The starting design is a nanobody (VHH) that sits against the copper chaperone PCu(A)C from Ahrensia marina, touching it through all three CDRs and part of the framework. Every structure and binding outcome described here comes from a model, not from measurement.

The target sequence is: MSVAEDMIQSGRVQVQSSWARASVGTMRPTAAYMTLQNTGDQPIVVSAIESEISGKISMHQTVVNAEGISTMRPLKSIDLAPGEKFEFAPGNHHIMIMELKKALVKDKKFSLKLVFEDKSEKIVEVPVLGMGARSLGEK

The starting binder sequence is: EVQLVESGGGLVQPGGSLRLSCVGSGRTLSDYKVGWYRQAPGQEPEFLARINDDDSTYYADSVKGRFTISRDLAKSTVYLQMDYLKPEDTAVYYCNARHVFTGKLAWGQGTQVTVSS

The predicted pose of the binder on its target:
Amino acid sequence: MSVAEDMIQSGRVQVQSSWARASVGTMRPTAAYMTLQNTGDQPIVVSAIESEISGKISMHQTVVNAEGISTMRPLKSIDLAPGEKFEFAPGNHHIMIMELKKALVKDKKFSLKLVFEDKSEKIVEVPVLGMGARSLGEK
Amino acid sequence: EVQLVESGGGLVQPGGSLRLSCVGSGRTLSDYKVGWYRQAPGQEPEFLARINDDDSTYYADSVKGRFTISRDLAKSTVYLQMDYLKPEDTAVYYCNARHVFTGKLAWGQGTQVTVSS
């Protein structure tokens, strides 16, 4: 039983559909995606995302103004109420991975660490798809 | 820093309505996510509703359809409209605000809502 895990924020999150696009070497950023769901009965807050493969990871949202123009806004944190889902998906929200220490290669995997407001952590295994991928179902 | 003051609580009969206000002191709430919570004695705090800086909203299942969160940025105020109140809604109601860019969090002092026959 994971009673202690259920009492900490990382134990209340379910991660689904994680993936990332392969990179062009280490010089350009790439993006990762996943769906988060708070499966607990208390709020959680994702305060950062980290990885050993990168010097800088940030979260962004796409905001479309009244004129239909898209801009990107940085997200400091993700607040998830009980039962709430939050989706990182192309054209919506994304995890920007910058300052790569080694290239992300198609068909390999790497780890992202979700860091929560209570300082708990969750490791997410992320498969790498082709540079043009737009969903986990695309090969 | 934003400071929050709740008001609008009180005694109401079952089936009645109340509108709570959460006023941001001296600041607009445009870059904040604002949530409403409640806590009855001896119980864990319960999330009720959140309005995000883009006006999108999220509701707990327990109040969906009965409670409505909204805001008026010109008045630096976030509202919780509570309809069809039940005795089980009796609690102290709190708002909080989290700044989107800094992550700083502020809480109000709470306002008592009592639903009794």

Residues are numbered sequentially along each chain, not by an antibody scheme. Much of the starting interface is electrostatic. The binder's Lys33, Arg50 and Asp53 form salt bridges with the target's Asp79, Glu84 and Arg73, respectively, while the binder's Arg98 pairs with target Asp79 and Glu117 and lies against Val45. The binder's Phe47 rests on target Ala81 and Pro82, and the binder's Tyr58 rests on Ala81 and Glu84. This design is the first incumbent, the best so far, against which a mutation is judged.

Following p.Val100Asp in CDR3, the binder is predicted to bind the target far more strongly. The valine only grazes target Arg73 and Lys76. The aspartate forms a salt bridge with Arg73, packs against that residue and Leu75, and makes a backbone-to-backbone hydrogen bond with Lys76. Elsewhere, binder Asp31 gains a salt bridge with Arg73, while binder Lys33 loses its bridge to Asp79. A short polar side chain probably suits these basic surroundings better than a hydrophobic one. This design becomes the incumbent.

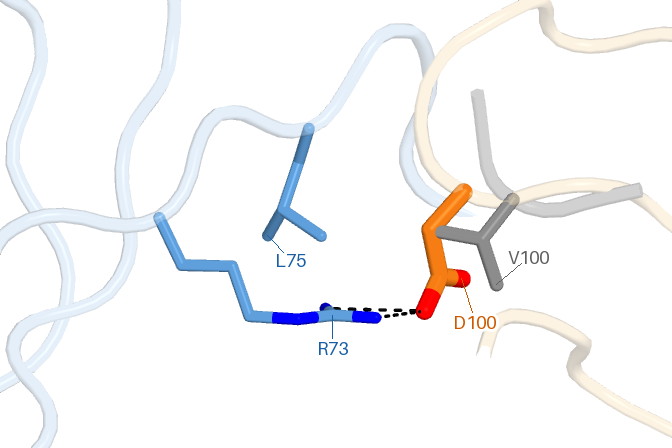
Mutation p.Val100Asp beside target Arg73 and Leu75, with the old side chain in gray, the new one in orange and target residues in blue. In every panel, a dashed line is a polar contact in that particular model; the text follows the consensus of the predictions, so the two can differ.

Judged against the incumbent, p.Gly103Ser in CDR3 confers improved predicted binding. Glycine hardly reaches target Lys76 and Ser77, whereas serine packs against the former and hydrogen-bonds to the latter, plausibly securing the loop with little added bulk. The wider interface also shifts: binder Arg50 trades target Glu84 for Asp79, binder Lys33 bonds to the Asp79 backbone, and binder Asp31 lets go of Arg73. The serine is carried forward.

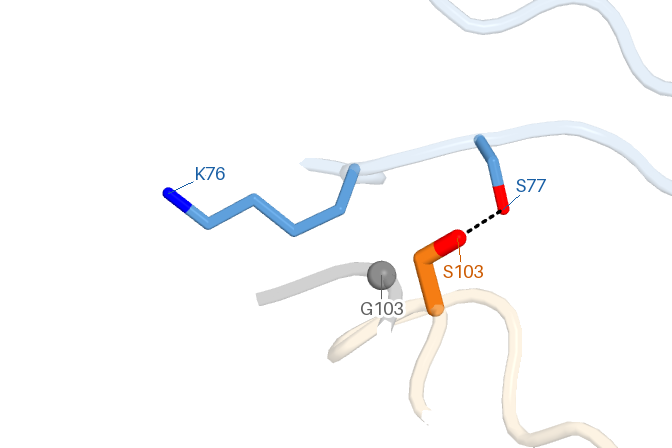
Mutation p.Gly103Ser with target Lys76 and Ser77.

The p.Asp100Ser variant, modelled in complex with the target, is seemingly a much weaker binder. In the current incumbent, Asp100 lies along a different stretch of the target, pairing backbones with Lys76 and Ser77, packing on Ser77 and Ile78, and hydrogen-bonding to the backbone of Asp79. Serine keeps only the backbone bond to Lys76, perhaps because it is too short to maintain the rest. Asp100 stays.

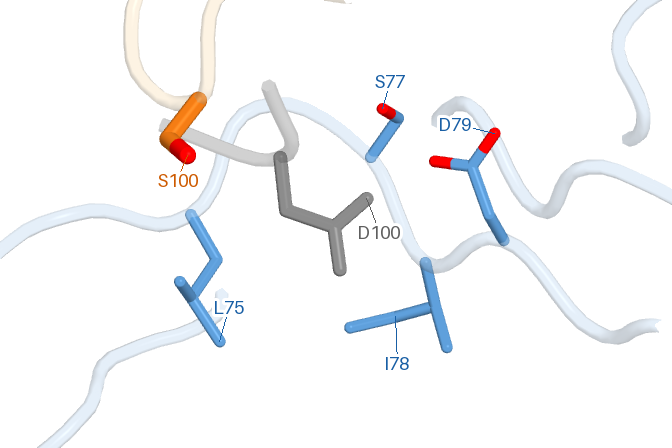
Mutation p.Asp100Ser with target Leu75, Ser77, Ile78 and Asp79.

Following p.Ser56Lys in CDR2, the binder is expected to bind about as strongly as before. Neither serine nor lysine makes a lasting contact with the target, so the added charge appears to have no partner. The mutation is not retained.

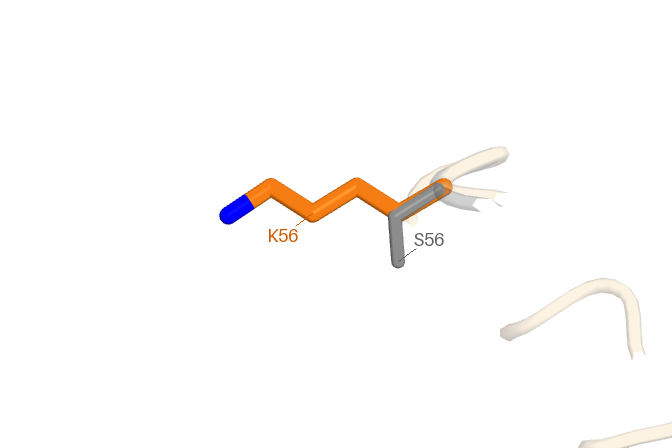
Mutation p.Ser56Lys, with no target residue near enough to be drawn.

Against the incumbent, p.Asp100Tyr confers greatly diminished predicted binding. The tyrosine packs on target Arg73 but gives up the aspartate's contacts from Lys76 to Asp79. Binder Asp53 and Arg50 regain their original salt bridges, evidently without making up the loss. The ring may be too bulky to let CDR3 lie close along the target chain, and the incumbent stands.

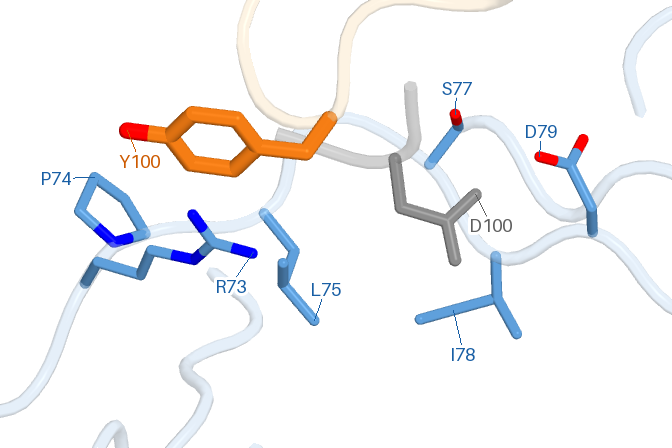
Mutation p.Asp100Tyr with target Arg73, Pro74, Leu75, Ser77, Ile78 and Asp79.

Modelled with the target, the p.Asp53Asn variant appears to be a stronger binder. In the incumbent, this CDR2 aspartate no longer holds any steady contact. Asparagine hydrogen-bonds to target Gln61 and Arg73 and packs against the arginine, possibly helped by an amide that can both donate and accept hydrogen bonds. Binder Asp31 and Lys33 also recover their salt bridges with Arg73 and Asp79, while binder Arg50 releases Asp79, so the benefit may be partly indirect. This design becomes the incumbent.

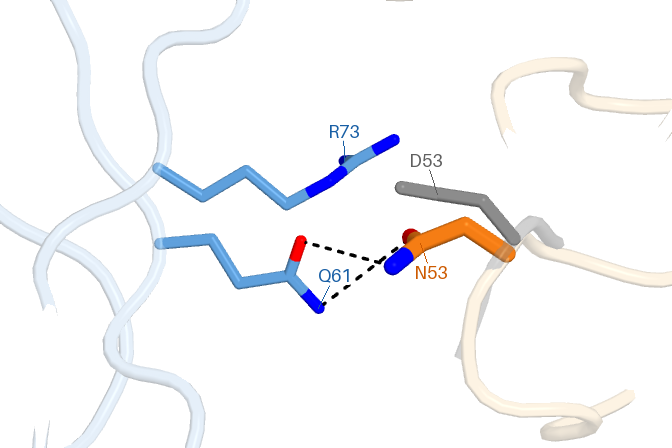
Mutation p.Asp53Asn with target Gln61 and Arg73, the old binder laid onto the new pose.

With p.Tyr58Arg in CDR2, the binder is predicted to bind far more weakly. The tyrosine lies against target Ala81 and Glu84 and hydrogen-bonds to the backbone of Pro82 and Glu84. With arginine, the model cannot place the binder reliably, so no new contacts can be described. A positive charge near Glu84 apparently does not replace a rigid ring that combines packing with hydrogen bonding. Tyr58 is kept.

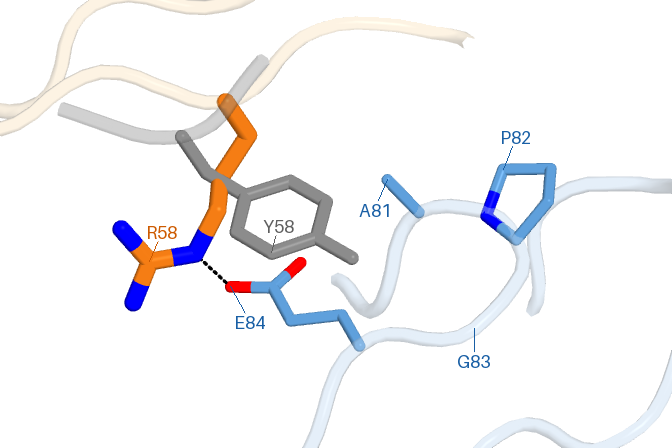
Mutation p.Tyr58Arg with target Ala81, Pro82, Gly83 and Glu84.

Judged against the incumbent, p.Asp100Asn confers essentially no change in predicted binding. In this incumbent, the aspartate again bridges to target Arg73, packs on Arg73 and Leu75, and pairs backbones with Lys76. Asparagine instead hydrogen-bonds to target Gln61. Binder Asp31 and Lys33 lose their salt bridges, while binder Tyr37 and Phe47 gain packing on target Pro43. Taken with the serine and tyrosine results from an earlier incumbent, this suggests that size and polarity matter more at position 100 than charge itself. The aspartate remains.

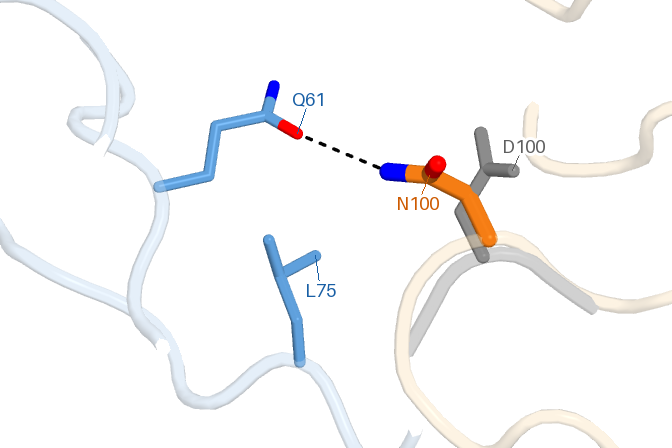
Mutation p.Asp100Asn with target Gln61 and Leu75, the old binder laid onto the new pose.

The modelled p.Arg98Lys variant is seemingly a far weaker binder. This CDR3 arginine packs on target Val45 and forms salt bridges with Asp79 and Glu117. Lysine preserves the charge, yet the position of the binder becomes uncertain. The longer reach and broad guanidinium group of arginine are probably needed to engage both carboxylates, and Arg98 is kept.

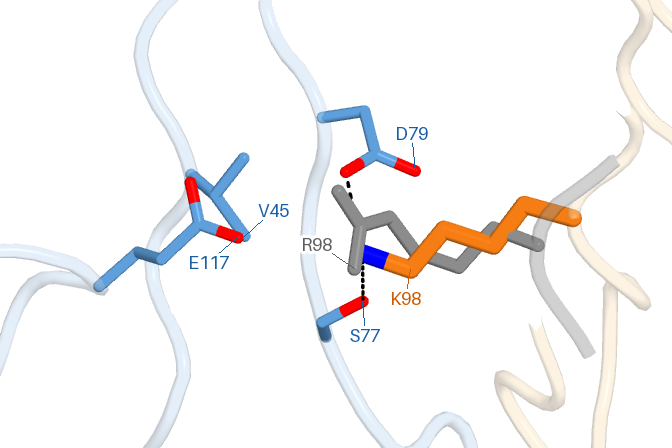
Mutation p.Arg98Lys with target Val45, Ser77, Asp79 and Glu117.

Following p.Arg50Phe in CDR2, the binder is expected to bind much more weakly. The incumbent's arginine forms a salt bridge with target Glu84, and the variant yields no trustworthy arrangement of the complex. A nonpolar ring would presumably leave this acidic part of the target without its counter-charge. The incumbent is unchanged.

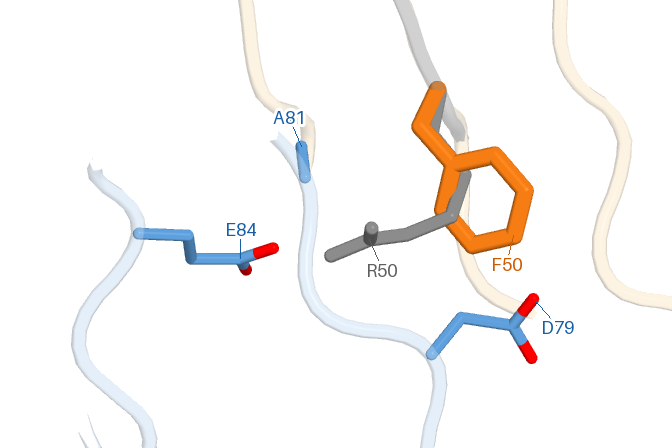
Mutation p.Arg50Phe with target Asp79, Ala81 and Glu84, the variant laid onto the earlier design's pose.

Relative to the incumbent, p.Lys33Phe in CDR1 confers sharply diminished predicted binding. Lysine packs against target Asp79 and pairs with its charge; with phenylalanine, the model finds no dependable placement. Earlier designs lose this salt bridge without an overall penalty, so the cost may lie as much in setting a bulky hydrophobic ring beside a carboxylate as in the missing bridge. Lys33 stays.

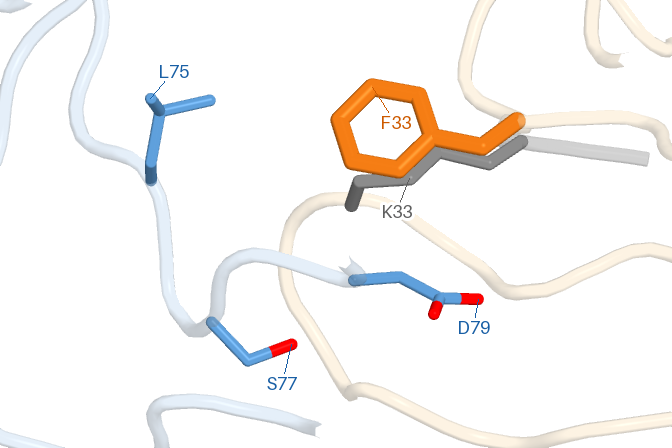
Mutation p.Lys33Phe with target Leu75, Ser77 and Asp79.

The p.Phe101Gln variant, modelled against the target, appears to be a weaker binder. The CDR3 phenylalanine rests on target Arg73 and Pro74, whereas glutamine offers a hydrogen bond to the Pro74 backbone. That bond seems a poor exchange for an aromatic face, which generally packs well against arginine and proline. The mutation is dropped.

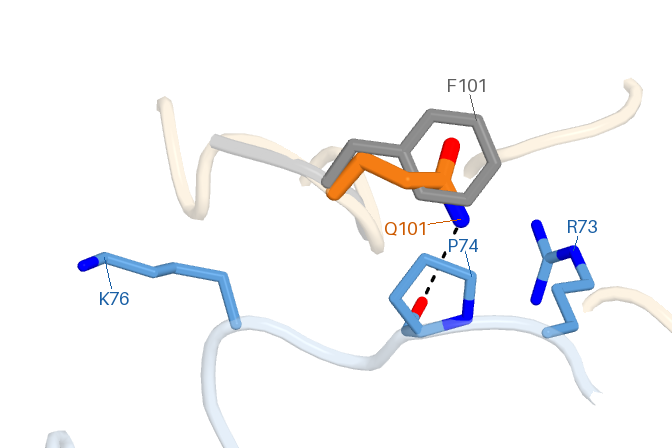
Mutation p.Phe101Gln with target Arg73, Pro74 and Lys76.

After p.Arg98Trp, the binder is predicted to bind far more weakly, and its placement on the target is unresolved. Tryptophan might in principle cover target Val45, but it cannot reproduce the arginine's salt bridges with Asp79 and Glu117, which is the likely source of the loss. The arginine is retained.

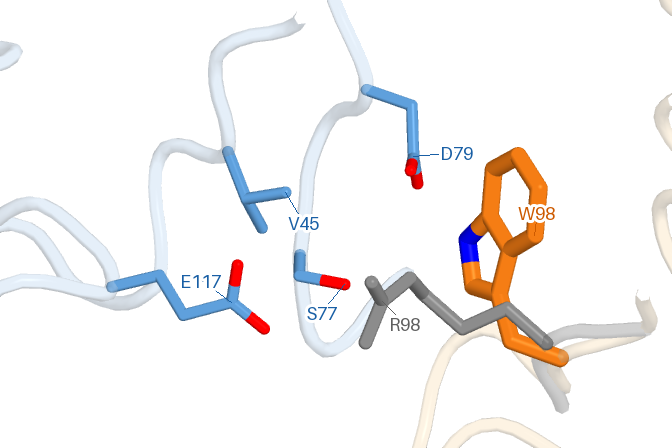
Mutation p.Arg98Trp with target Val45, Ser77, Asp79 and Glu117, the variant laid onto the earlier design's pose.

Judged against the incumbent, p.Phe101Gly confers diminished predicted binding. The ring's packing on target Arg73 and Pro74 disappears, and glycine merely brushes Pro74 and Lys76. Since glutamine also falls short here, lost aromatic packing is the simplest shared explanation, although glycine may loosen the loop as well. Phe101 remains.

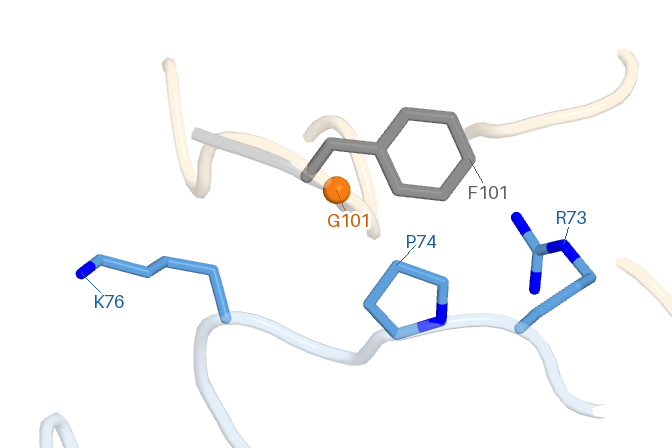
Mutation p.Phe101Gly with target Arg73, Pro74 and Lys76.

In the modelled complex, the p.Arg98Tyr variant is seemingly a much weaker binder. The arginine's hold on target Val45, Asp79 and Glu117 gives way to no credible binding arrangement. With lysine and tryptophan faring similarly, the site appears to need the charge and geometry of arginine together. The incumbent stands.

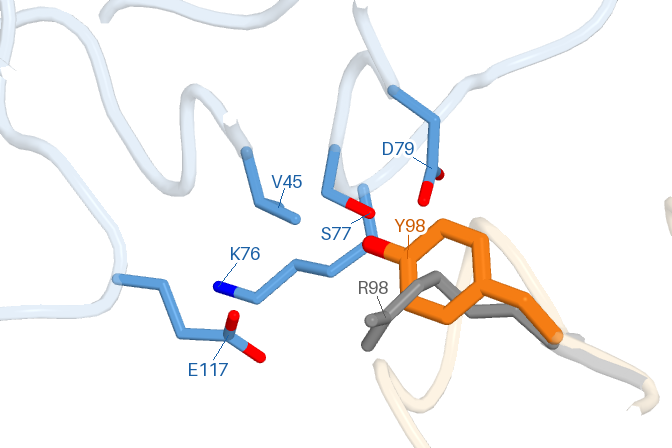
Mutation p.Arg98Tyr with target Val45, Lys76, Ser77, Asp79 and Glu117.

Following p.Asp31Asn in CDR1, the binder is expected to bind about as strongly as before. A salt bridge with target Arg73 becomes a hydrogen bond to the same residue, which suggests that a neutral polar partner suffices here. The mutation is not adopted.

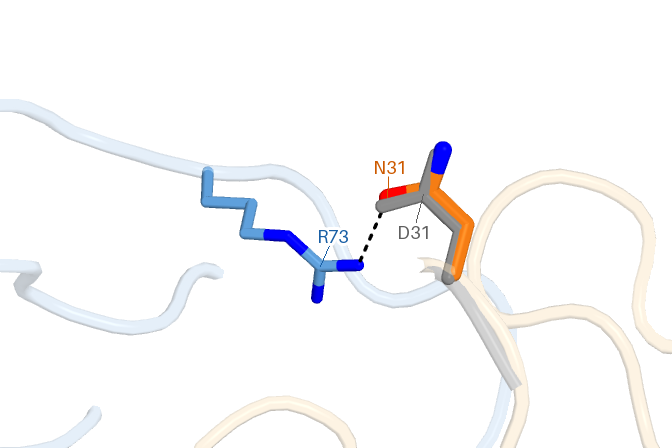
Mutation p.Asp31Asn with target Arg73.

The best design overall therefore carries p.Val100Asp, p.Gly103Ser and p.Asp53Asn. It is predicted to bind far more strongly than the starting design, and its interface is modelled with confidence.

Its sequence is: EVQLVESGGGLVQPGGSLRLSCVGSGRTLSDYKVGWYRQAPGQEPEFLARINNDDSTYYADSVKGRFTISRDLAKSTVYLQMDYLKPEDTAVYYCNARHDFTSKLAWGQGTQVTVSS

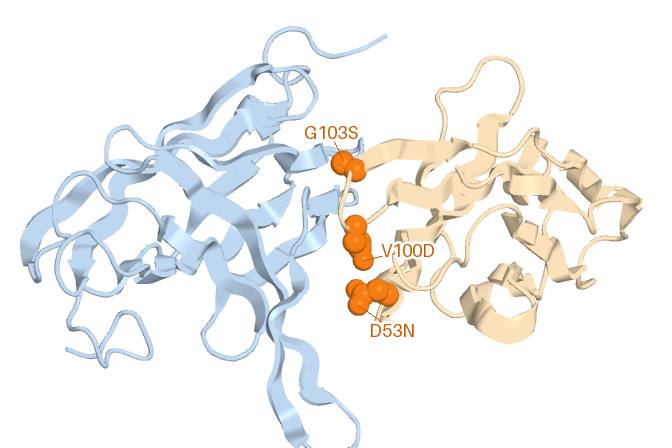
The whole final complex, with the target in pale blue, the binder in pale orange and the side chains that differ from the start as orange spheres.

For this target, the predictions favor a binder that meets the acidic residues with positive side chains: arginine specifically at position 98 for target Asp79 and Glu117, with Lys33 facing Asp79 and Arg50 facing Glu84. They also favor aromatic packing, with binder Tyr58 over target Ala81 and Glu84 and binder Phe101 over Arg73 and Pro74. Around target Gln61 and the stretch from Arg73 to Ser77, the preference is for compact polar side chains on the binder: asparagine at 53, serine at 103, and either aspartate or asparagine at 31 and 100, each exchange tested singly. Binder position 56 makes no steady contact and shows no preference between serine and lysine. The predictions weigh against aromatic rings at binder positions 33, 50, 98 and 100, against valine or serine at 100, against lysine at 98, and against giving up the rings at 58 and 101.